# Fitting a nanobody to a charged site on a YlxP-like protein

Charged side chains are comfortable in water, so a binder that covers them must replace the hydrogen bonds they lose. This site on a YlxP-like protein from Clostridiaceae posed that problem with both charges: it mixed aspartates and glutamates with arginines and a few hydrophobic residues.

Target sequence: MIVGTAIIRLRLFTPHTLKEKRQIIKSLISKIGKYNVSIAEIGENDKWQLSEIGIAAVSNDKKTIDAIFNSIFEQIDEDERVEIIDIVKEML

Starting nanobody (VHH): QLQLVESGGGLVQAGGSLRLSCTASGSSSSMGWFRQGPGKEREFVAVIKYYKGSTYYVDSVKGRFTISRDNAKNTLYLQMNSLKSEDTAVYYCAAFSFSPDGDTYWGKGTRVTVSS

Structure prediction before any mutation:
């Protein structure tokens, strides 16, 4: 059993309030919900221009986890409202 | 020591065009334009991402404004076409830090006035 985790640090360009930021993050998490991962905002909850998103997946194959994570990173990267500024991955 | 210097503002007739420039020293980052109209709060206009160079615009300028960047000259551009009186504002260049603090650096602004 292999458990993969990633912390994705995001910049948000457009919100001016926490309400606007939360709407963007909620939308992004919903889009990622189609992938077989656990996902949540895990940091920067009090900042309008930043967010930290945590993801986790379980598999018997590291390549399966890497493929899922890369698909998620590509989907986030295509959202023009946000920018990935850091990714920290671990395989447990 | 990041310095952002805007230029290209001025007076233009409605329906006209202007091109704004912003020269950045000492940084490569995602960059954007914001504006502040008379009696209004500063609002987002456009961004160009450092990674892949993808762009995003506020709805009110889509199809009229084009953000672009010349990395060799460290210069950000905003081509503004089909200008309207509501585009009258001070336009600010912004550079977005990749640091964990997520700081935004601002220019001093360039004034655009659109006459009817």
């Amino acid at each position: 059993m292999i458990v993969g985790t990633a912390i994705i640090r995001l910049r948000l360009f457009t919100p001016h309030t926490l309400k606007e930021k939360r709407q963007i993050i909620k939308s992004l998490i919903s889009k990622i919900g189609k992938y077989n991962v656990s996902i949540a905002e895990i940091g920067e909850n009090d900042k309008w221009q930043l967010s930290e998103i945590g993801i986790a997946a379980v598999s018997n194959d590291k390549k399966t986890i890497d493929a899922i994570f890369n698909s998620i990173f590509e989907q986030i990267d295509e959202d023009e409202r946000v920018e990935i500024i850091d990714i920290v991955k671990e395989m447990l | 020591q990041l310095q952002l210097v805007e230029s290209g503002g001025g007076l233009v007739q409605a329906g006209g065009s202007l091109r704004l420039s912003c020269t950045a020293s000492g940084s490569s980052s995602s960059m954007g334009w914001f504006r502040q109209g008379p009696g209004k709060e500063r609002e987002f206009v456009a961004v160009i991402k450092y990674y892949k160079g993808s762009t995003y615009y506020v709805d009110s300028v889509k199809g009229r404004f084009t953000i672009s960047r010349d990395n060799a000259k460290n210069t950000l551009y905003l081509q503004m076409n089909s200008l309207k009186s509501e585009d009258t504002a001070v336009y600010y260049c912004a550079a977005f830090s990749f640091s964990p603090d997520g700081d935004t650096y601002w220019g001093k602004g360039t004034r655009v006035t659109v006459s009817s």

All structures and binding effects described here came from computation, and none was measured. Numbering is sequential along each chain rather than by an antibody scheme. Mutated residues always belong to the binder.

## 1. S29D and K49R

Ser29 had no stable contact. Lys49 lay against target Phe13 and Glu80 and hydrogen-bonded to the backbone of Asp77, Asp79 and Val82. The calculation strongly favored this mutant over the start, making it the best design so far.

Arg49 kept those contacts except the Val82 bond, while binder Tyr51 gained a hydrogen bond and Lys52 a salt bridge, both to target Glu78. Asp29 found no partner. Arginine, whose broad guanidinium suits clustered carbonyls, was the likelier contributor, though neither mutation was tested alone.

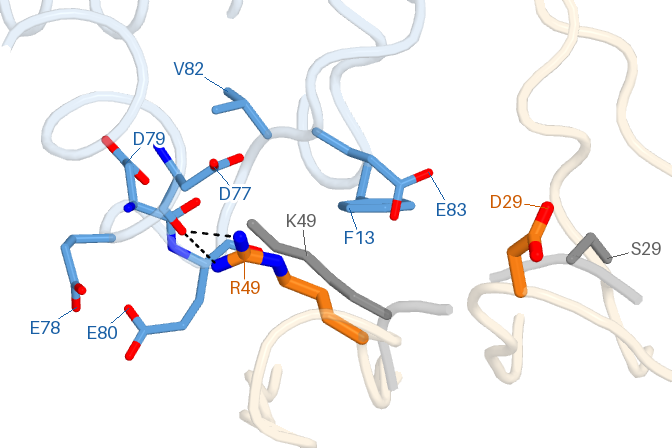
K49R and S29D with target residues including Phe13 and Asp77 to Glu80, showing old side chains in gray, new ones in orange and the target in blue. These views use one predicted model apiece and draw its polar contacts as dashes; the text counts only contacts that most of the models share.

## 2. Y56D, G102Y and T104Q

Tyr56 rested on target Thr14, Glu80 and Arg81. Gly102 bonded through its backbone to target Arg11, which Thr104 grazed. The combination was strongly disfavored.

No reliable complex emerged to explain why. Plausibly, Asp56 replaced a broad packing surface with a negative charge near target Glu80, or Tyr102 was too bulky.

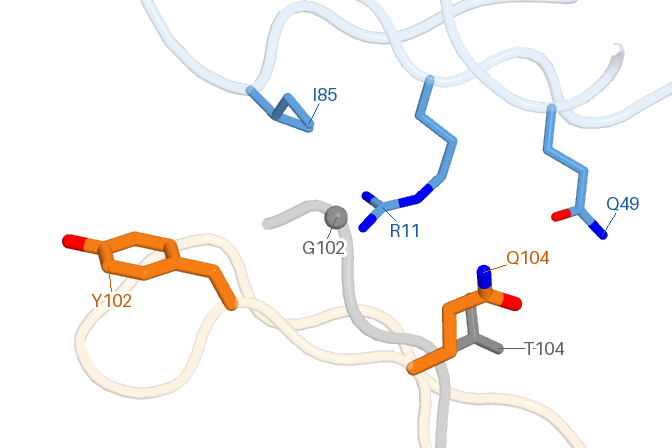
G102Y and T104Q overlaid on the earlier pose, beside target Arg11, Gln49 and Ile85.

## 3. S30R, Y51K and Y56N

Ser30 touched target Phe13 and bonded to Glu83, Tyr51 engaged target Asp77 and Glu78, and Tyr56 covered target Thr14, Glu80 and Arg81. The calculation heavily disfavored these replacements.

The binder could not be placed with confidence. Adding positive charge near an acidic surface apparently could not compensate for removing two aromatic rings.

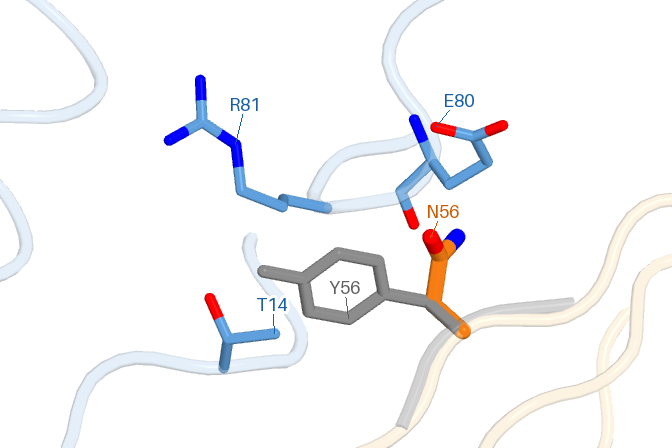
Y56N overlaid on the earlier pose, with target Thr14, Glu80 and Arg81.

## 4. K52R and S99G

Lys52 formed a salt bridge with target Glu78, while Ser99 only brushed target Ile85. Relative to mutant 1, this pair was disfavored.

Gly99 made a backbone-to-backbone hydrogen bond with target Ile85, but Arg52 had no lasting contact and binder Tyr51 lost its bond to target Glu78. The losses at the helix probably outweighed the gain at the strand.

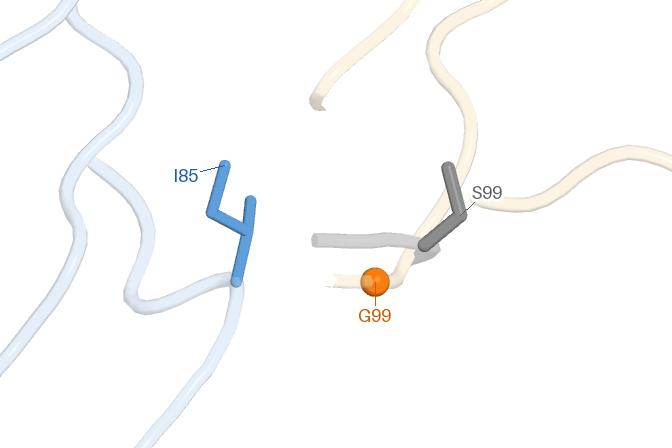
S99G beside target Ile85.

## 5. Y51H and F96Y

Tyr51 leaned on target Asp77 and bonded to Glu78, and Phe96 lay against target Arg11 and Phe13. The calculation was essentially indifferent, so mutant 1 remained the best design so far.

Tyr96 preserved the ring's packing, whereas His51 only skimmed target Asp77. Binder Arg49 traded its bond to target Asp79 for a salt bridge with Asp77, and binder Asp29 approached the like-charged target Glu83. Gains and losses may have cancelled.

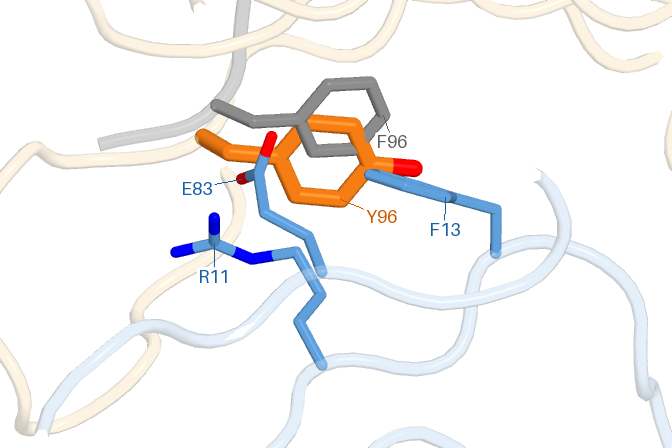
F96Y with target Arg11, Phe13 and Glu83.

## 6. S97T, F98T and S99G

The Ser97 backbone bonded to target Arg11, Phe98 rested on target Glu83, and Ser99 grazed target Ile85. Strongly favored by the calculation, this mutant became the best design so far, carrying S29D and K49R with it.

Thr97 kept the backbone bond, Thr98 packed against target Ile85, and Gly99 bonded to that residue's backbone, although binder Gly102 released target Arg11. Threonine suits extended chains and glycine allows unusual backbone angles, so together they may have fitted the loop to the target strand. Gly99 had made the same bond in mutant 4, but here the contacts with target Glu78 survived.

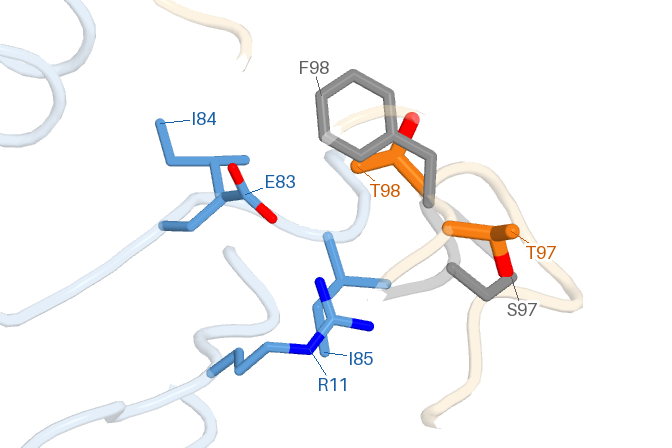
F98T and S97T with target Arg11, Glu83, Ile84 and Ile85.

## 7. Y51F and S54V

Tyr51 now lay across target Asp77 and Glu78, hydrogen-bonding to the latter, while Ser54 hardly reached target Glu80. Against mutant 6, the calculation sharply disfavored the pair.

Phe51 had no stable contact, and Val54 stayed marginal. Binder Lys52 also lost target Glu78, and binder Arg49 left target Phe13. The missing tyrosine hydroxyl, a good donor to carboxylates, was a likely cause.

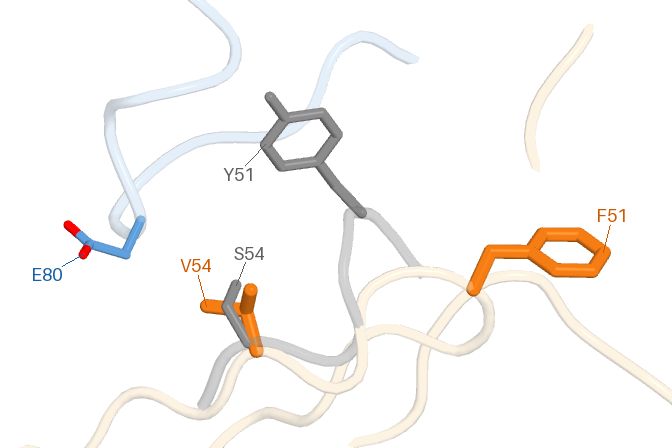
Y51F and S54V near target Glu80, with the old binder overlaid on the new pose.

## 8. Y50W, T97I and G102D

Tyr50 brushed target Glu83, Thr97 made its backbone bond to target Arg11, and Gly102 skimmed target Arg9, Arg11 and Ile85. This set was disfavored by a wide margin.

Asp102 gained a salt bridge to target Arg11 and packing against Leu50 and Ile85. However, Trp50 found no partner, Ile97 lost the backbone bond, and binder Tyr51 let go of target Glu78. The new ion pair seemingly came at the expense of the wider fit.

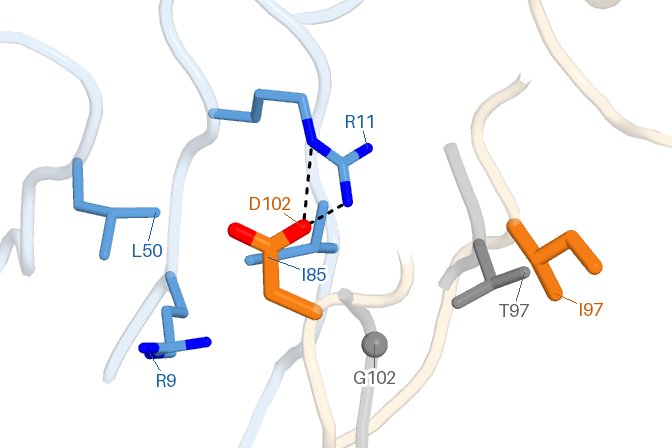
G102D and T97I with target Arg9, Arg11, Leu50 and Ile85.

## 9. R49K, T97S and G99S

Arg49 touched target Phe13 and Glu80 and bonded to the Asp77 and Asp79 backbone. Thr97 and Gly99 made backbone bonds to target Arg11 and Ile85, respectively. Restoring these starting residues was strongly disfavored.

Both serines lost those bonds, and Lys49 switched from target Asp77 to Val82. Binder Tyr51 and Lys52 left target Glu78, mirroring mutant 1 and suggesting that Arg49 helped position them.

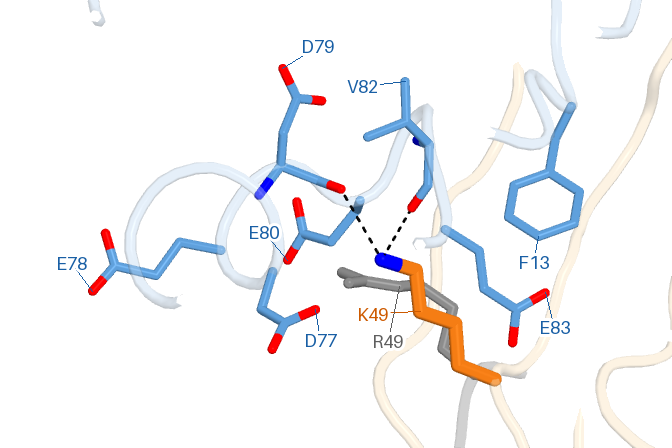
R49K with target residues including Phe13, Asp77 to Glu80 and Val82.

## 10. V47L, Y51H and P100R

Val47 touched target Phe13, and Tyr51 engaged target Asp77 and Glu78. Pro100 rested on target Asp86 and bonded through its backbone to Arg9. The calculation strongly disfavored the mutant.

Leu47 still reached target Phe13, but His51 disengaged and Arg100 sat close to target Arg9. Charge repulsion and lost packing at binder Arg49 probably outweighed new salt bridges to target Asp77 and Glu80.

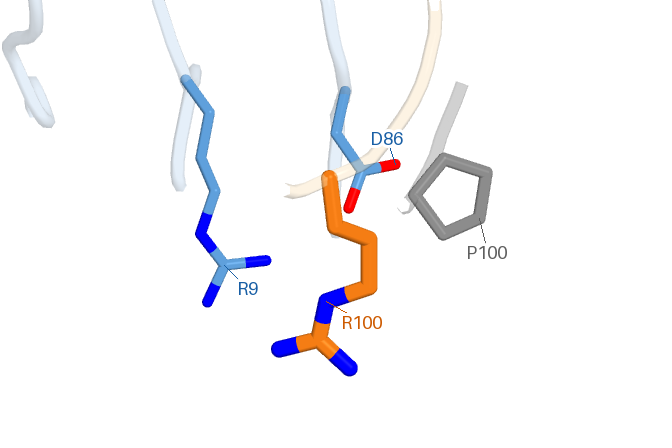
P100R near target Arg9 and Asp86, with the old binder overlaid on the new pose.

## 11. Y50R, T97S and P100V

Tyr50 grazed target Glu83, Thr97 bonded to target Arg11, and Pro100 contacted target Arg9 and Asp86. Together, the mutations were heavily disfavored.

Arg50 formed a salt bridge with target Glu83. Val100 kept the backbone bond to target Arg9 but not the Asp86 packing, Ser97 lost its bond, and the contacts with target Glu78 disappeared. One added charge pair apparently could not repay these scattered losses.

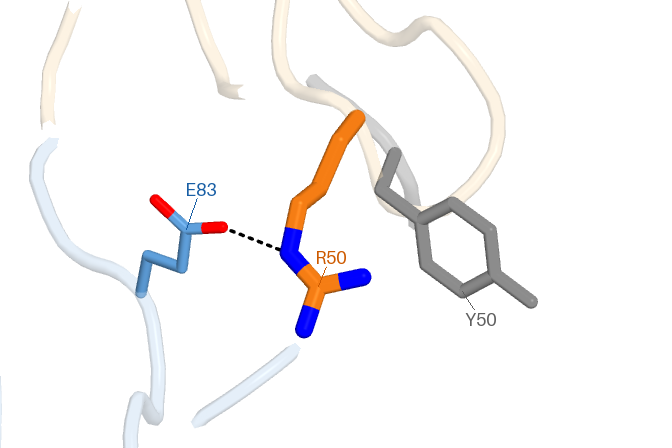
Y50R beside target Glu83.

## 12. R49K, T98L and G99S

Arg49 sat against target Phe13 and the acidic stretch around Asp79, while Thr98 and Gly99 both engaged target Ile85. The calculation disfavored this combination by a large margin.

Leu98 shifted to target Glu83, and Ser99 lost the backbone bond. As in mutant 9, Lys49 bonded to target Val82 instead of Asp77, and the Glu78 contacts vanished. Keeping binder Thr97 was evidently not enough to preserve the fit.

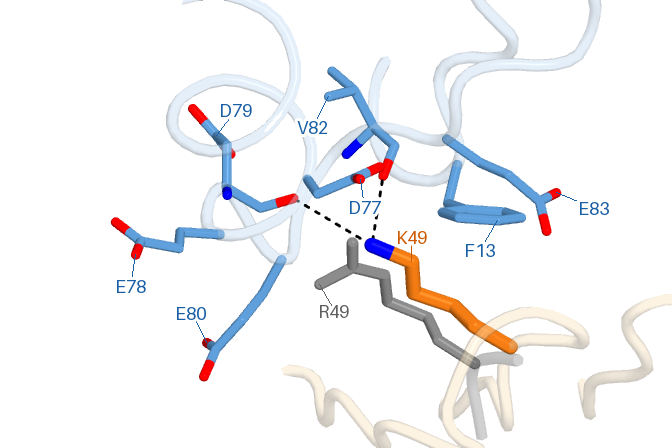
R49K amid target residues including Phe13, Asp77, Asp79 and Val82.

## 13. F96H and D103E

Phe96 lay against target Arg11 and Phe13, and the Asp103 backbone bonded to the same arginine. This pair was strongly disfavored.

The predicted pose was too uncertain to interpret. Since tyrosine had preserved the packing at position 96, the smaller, more polar histidine was a reasonable suspect, but Glu103 could also have disturbed the loop.

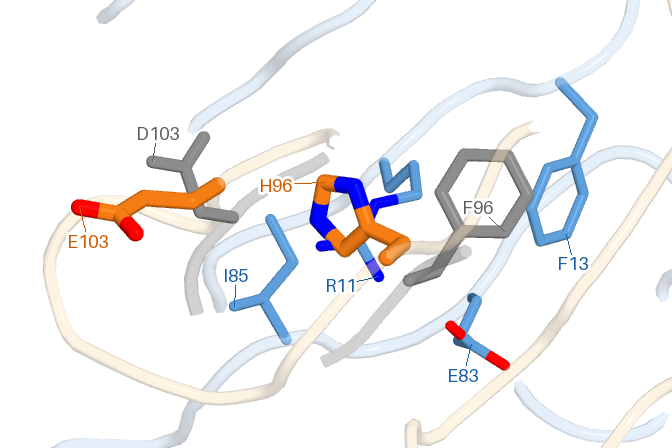
F96H and D103E overlaid on the earlier pose, with target Arg11, Phe13, Glu83 and Ile85.

## 14. Y51S and T104D

Tyr51 spanned target Asp77 and Glu78, whereas Thr104 scarcely met target Arg11. The calculation disfavored the change.

Asp104 made a salt bridge with target Arg11, but Ser51, probably too short, had no stable contact. Binder Arg49 and Lys52 paired with target Asp77, giving up their respective packing and Glu78 bridge. The added ion pairs seemed an incomplete substitute.

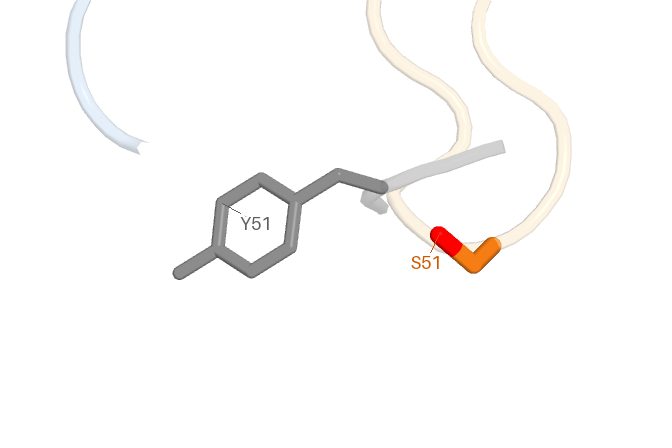
Y51S with the old binder overlaid on the new pose and no target residue near enough to draw.

## 15. Y56K and G99D

Tyr56 covered target Thr14, Glu80 and Arg81, and Gly99 paired with the target backbone at Ile85. The charged replacements were strongly disfavored.

No dependable binding mode was predicted. Lys56 lacked the ring and might have repelled target Arg81, while Asp99 sacrificed glycine's flexibility.

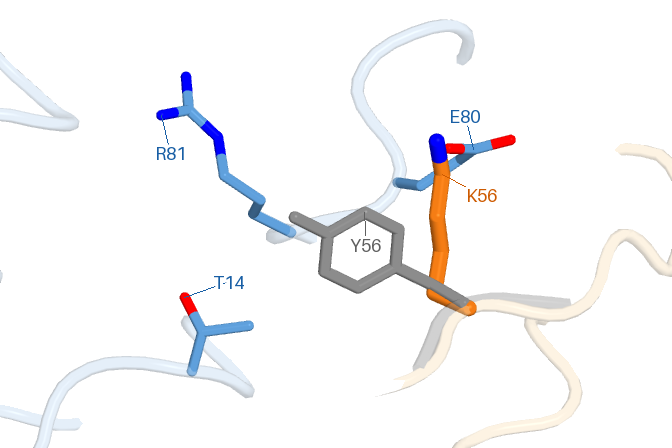
Y56K overlaid on the earlier pose, with target Thr14, Glu80 and Arg81.

## 16. V47M, R49M and D103Q

Val47 and Arg49 both touched target Phe13, with Arg49 also bonding to the target backbone. The Asp103 backbone bonded to target Arg11. The calculation heavily disfavored this mutant.

Its placement was unresolved. Methionine's side chain cannot donate hydrogen bonds, making R49M a plausible but unisolated cause.

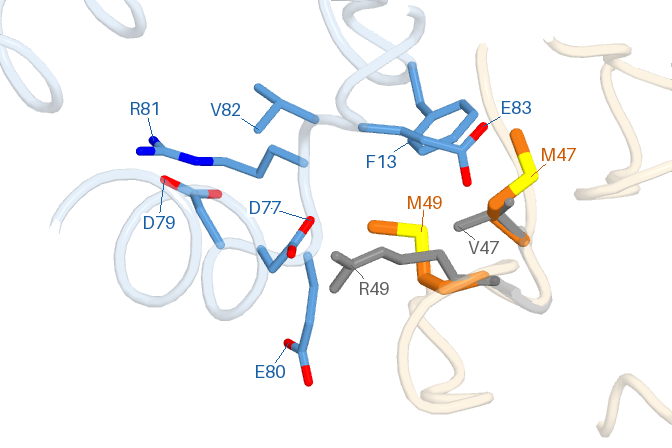
R49M and V47M overlaid on the earlier pose, with target residues including Phe13, Asp77 and Asp79.

## 17. R49H, Y50L and G99A

Arg49 bonded to target Asp77 and Asp79, Tyr50 brushed target Glu83, and Gly99 paired with target Ile85. This trio was disfavored by the calculation.

His49 retained packing against target Phe13 and Glu80 but bonded to the Glu80 backbone instead. Leu50 had no stable contact. Ala99 kept the strand bond and touched target Asp86, so that bond did not require glycine. The likelier cost was binder Tyr51 leaving the target helix.

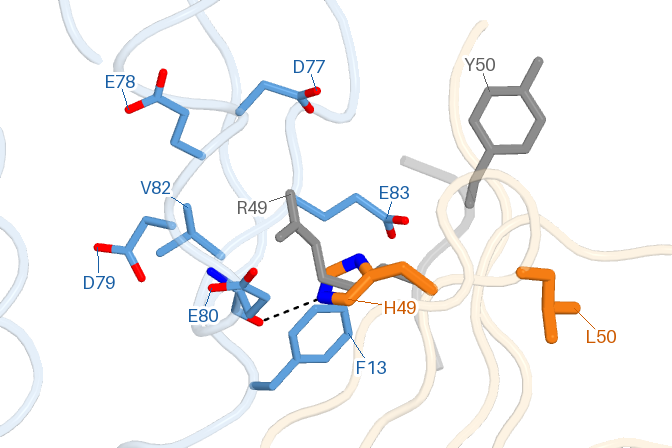
R49H and Y50L with target residues including Phe13, Glu80 and Glu83.

## 18. Y56F and G99D

Tyr56 rested on target Thr14, Glu80 and Arg81, while Gly99 bonded to target Ile85. The calculation strongly disfavored the pair.

Phe56 preserved the packing, but Asp99 lost the backbone bond and binder Thr98 left target Ile85. That pointed toward G99D, although a role for the tyrosine hydroxyl could not be excluded.

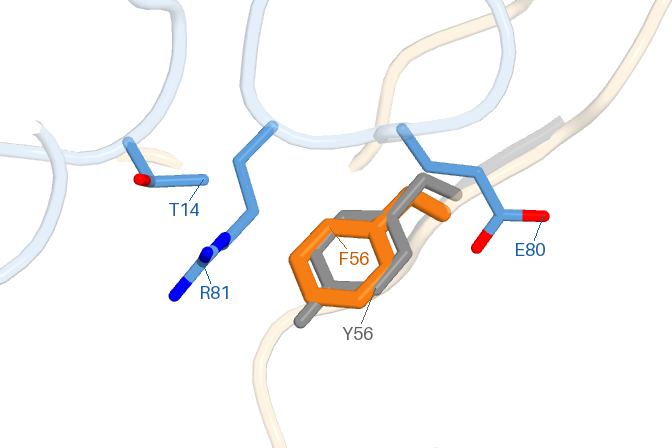
Y56F with target Thr14, Glu80 and Arg81.

## What this target wants from a binder

The overall best was mutant 6, carrying S29D, K49R, S97T, F98T and S99G. It was strongly favored over the start, and its interface was confidently predicted.

Final sequence: QLQLVESGGGLVQAGGSLRLSCTASGSSDSMGWFRQGPGKEREFVAVIRYYKGSTYYVDSVKGRFTISRDNAKNTLYLQMNSLKSEDTAVYYCAAFTTGPDGDTYWGKGTRVTVSS

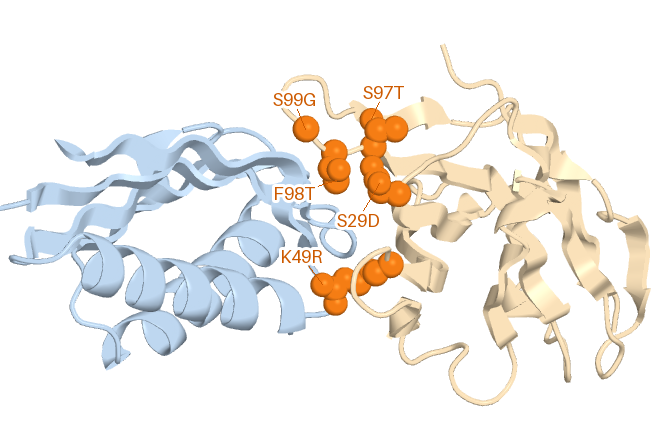
The final complex, with the target pale blue, the binder pale orange and side chains differing from the start as orange spheres.

The predictions favored hydrophobic packing around target Phe13 from binder Phe44, Val47 and Phe96, plus an aromatic ring at binder position 56 over target Thr14, Glu80 and Arg81. At the acidic helix and adjoining loop, they favored well-placed donors: binder Arg49 for backbone carbonyls, and Tyr51 and Lys52 for target Glu78. Along the target strands, they favored a compact binder loop of Thr97, Thr98, Gly99 and Pro100, which together with Asp103 supplied backbone bonds to target Arg9, Arg11 and Ile85.

Because mutations came in groups, these individual preferences remained inferences. The predictions argued against removing the ring at binder position 56, dropping the Tyr51 hydroxyl, replacing Arg49, or introducing Asp99 or Arg100. They also repeatedly disfavored mutants that gained salt bridges while losing existing packing and hydrogen bonds.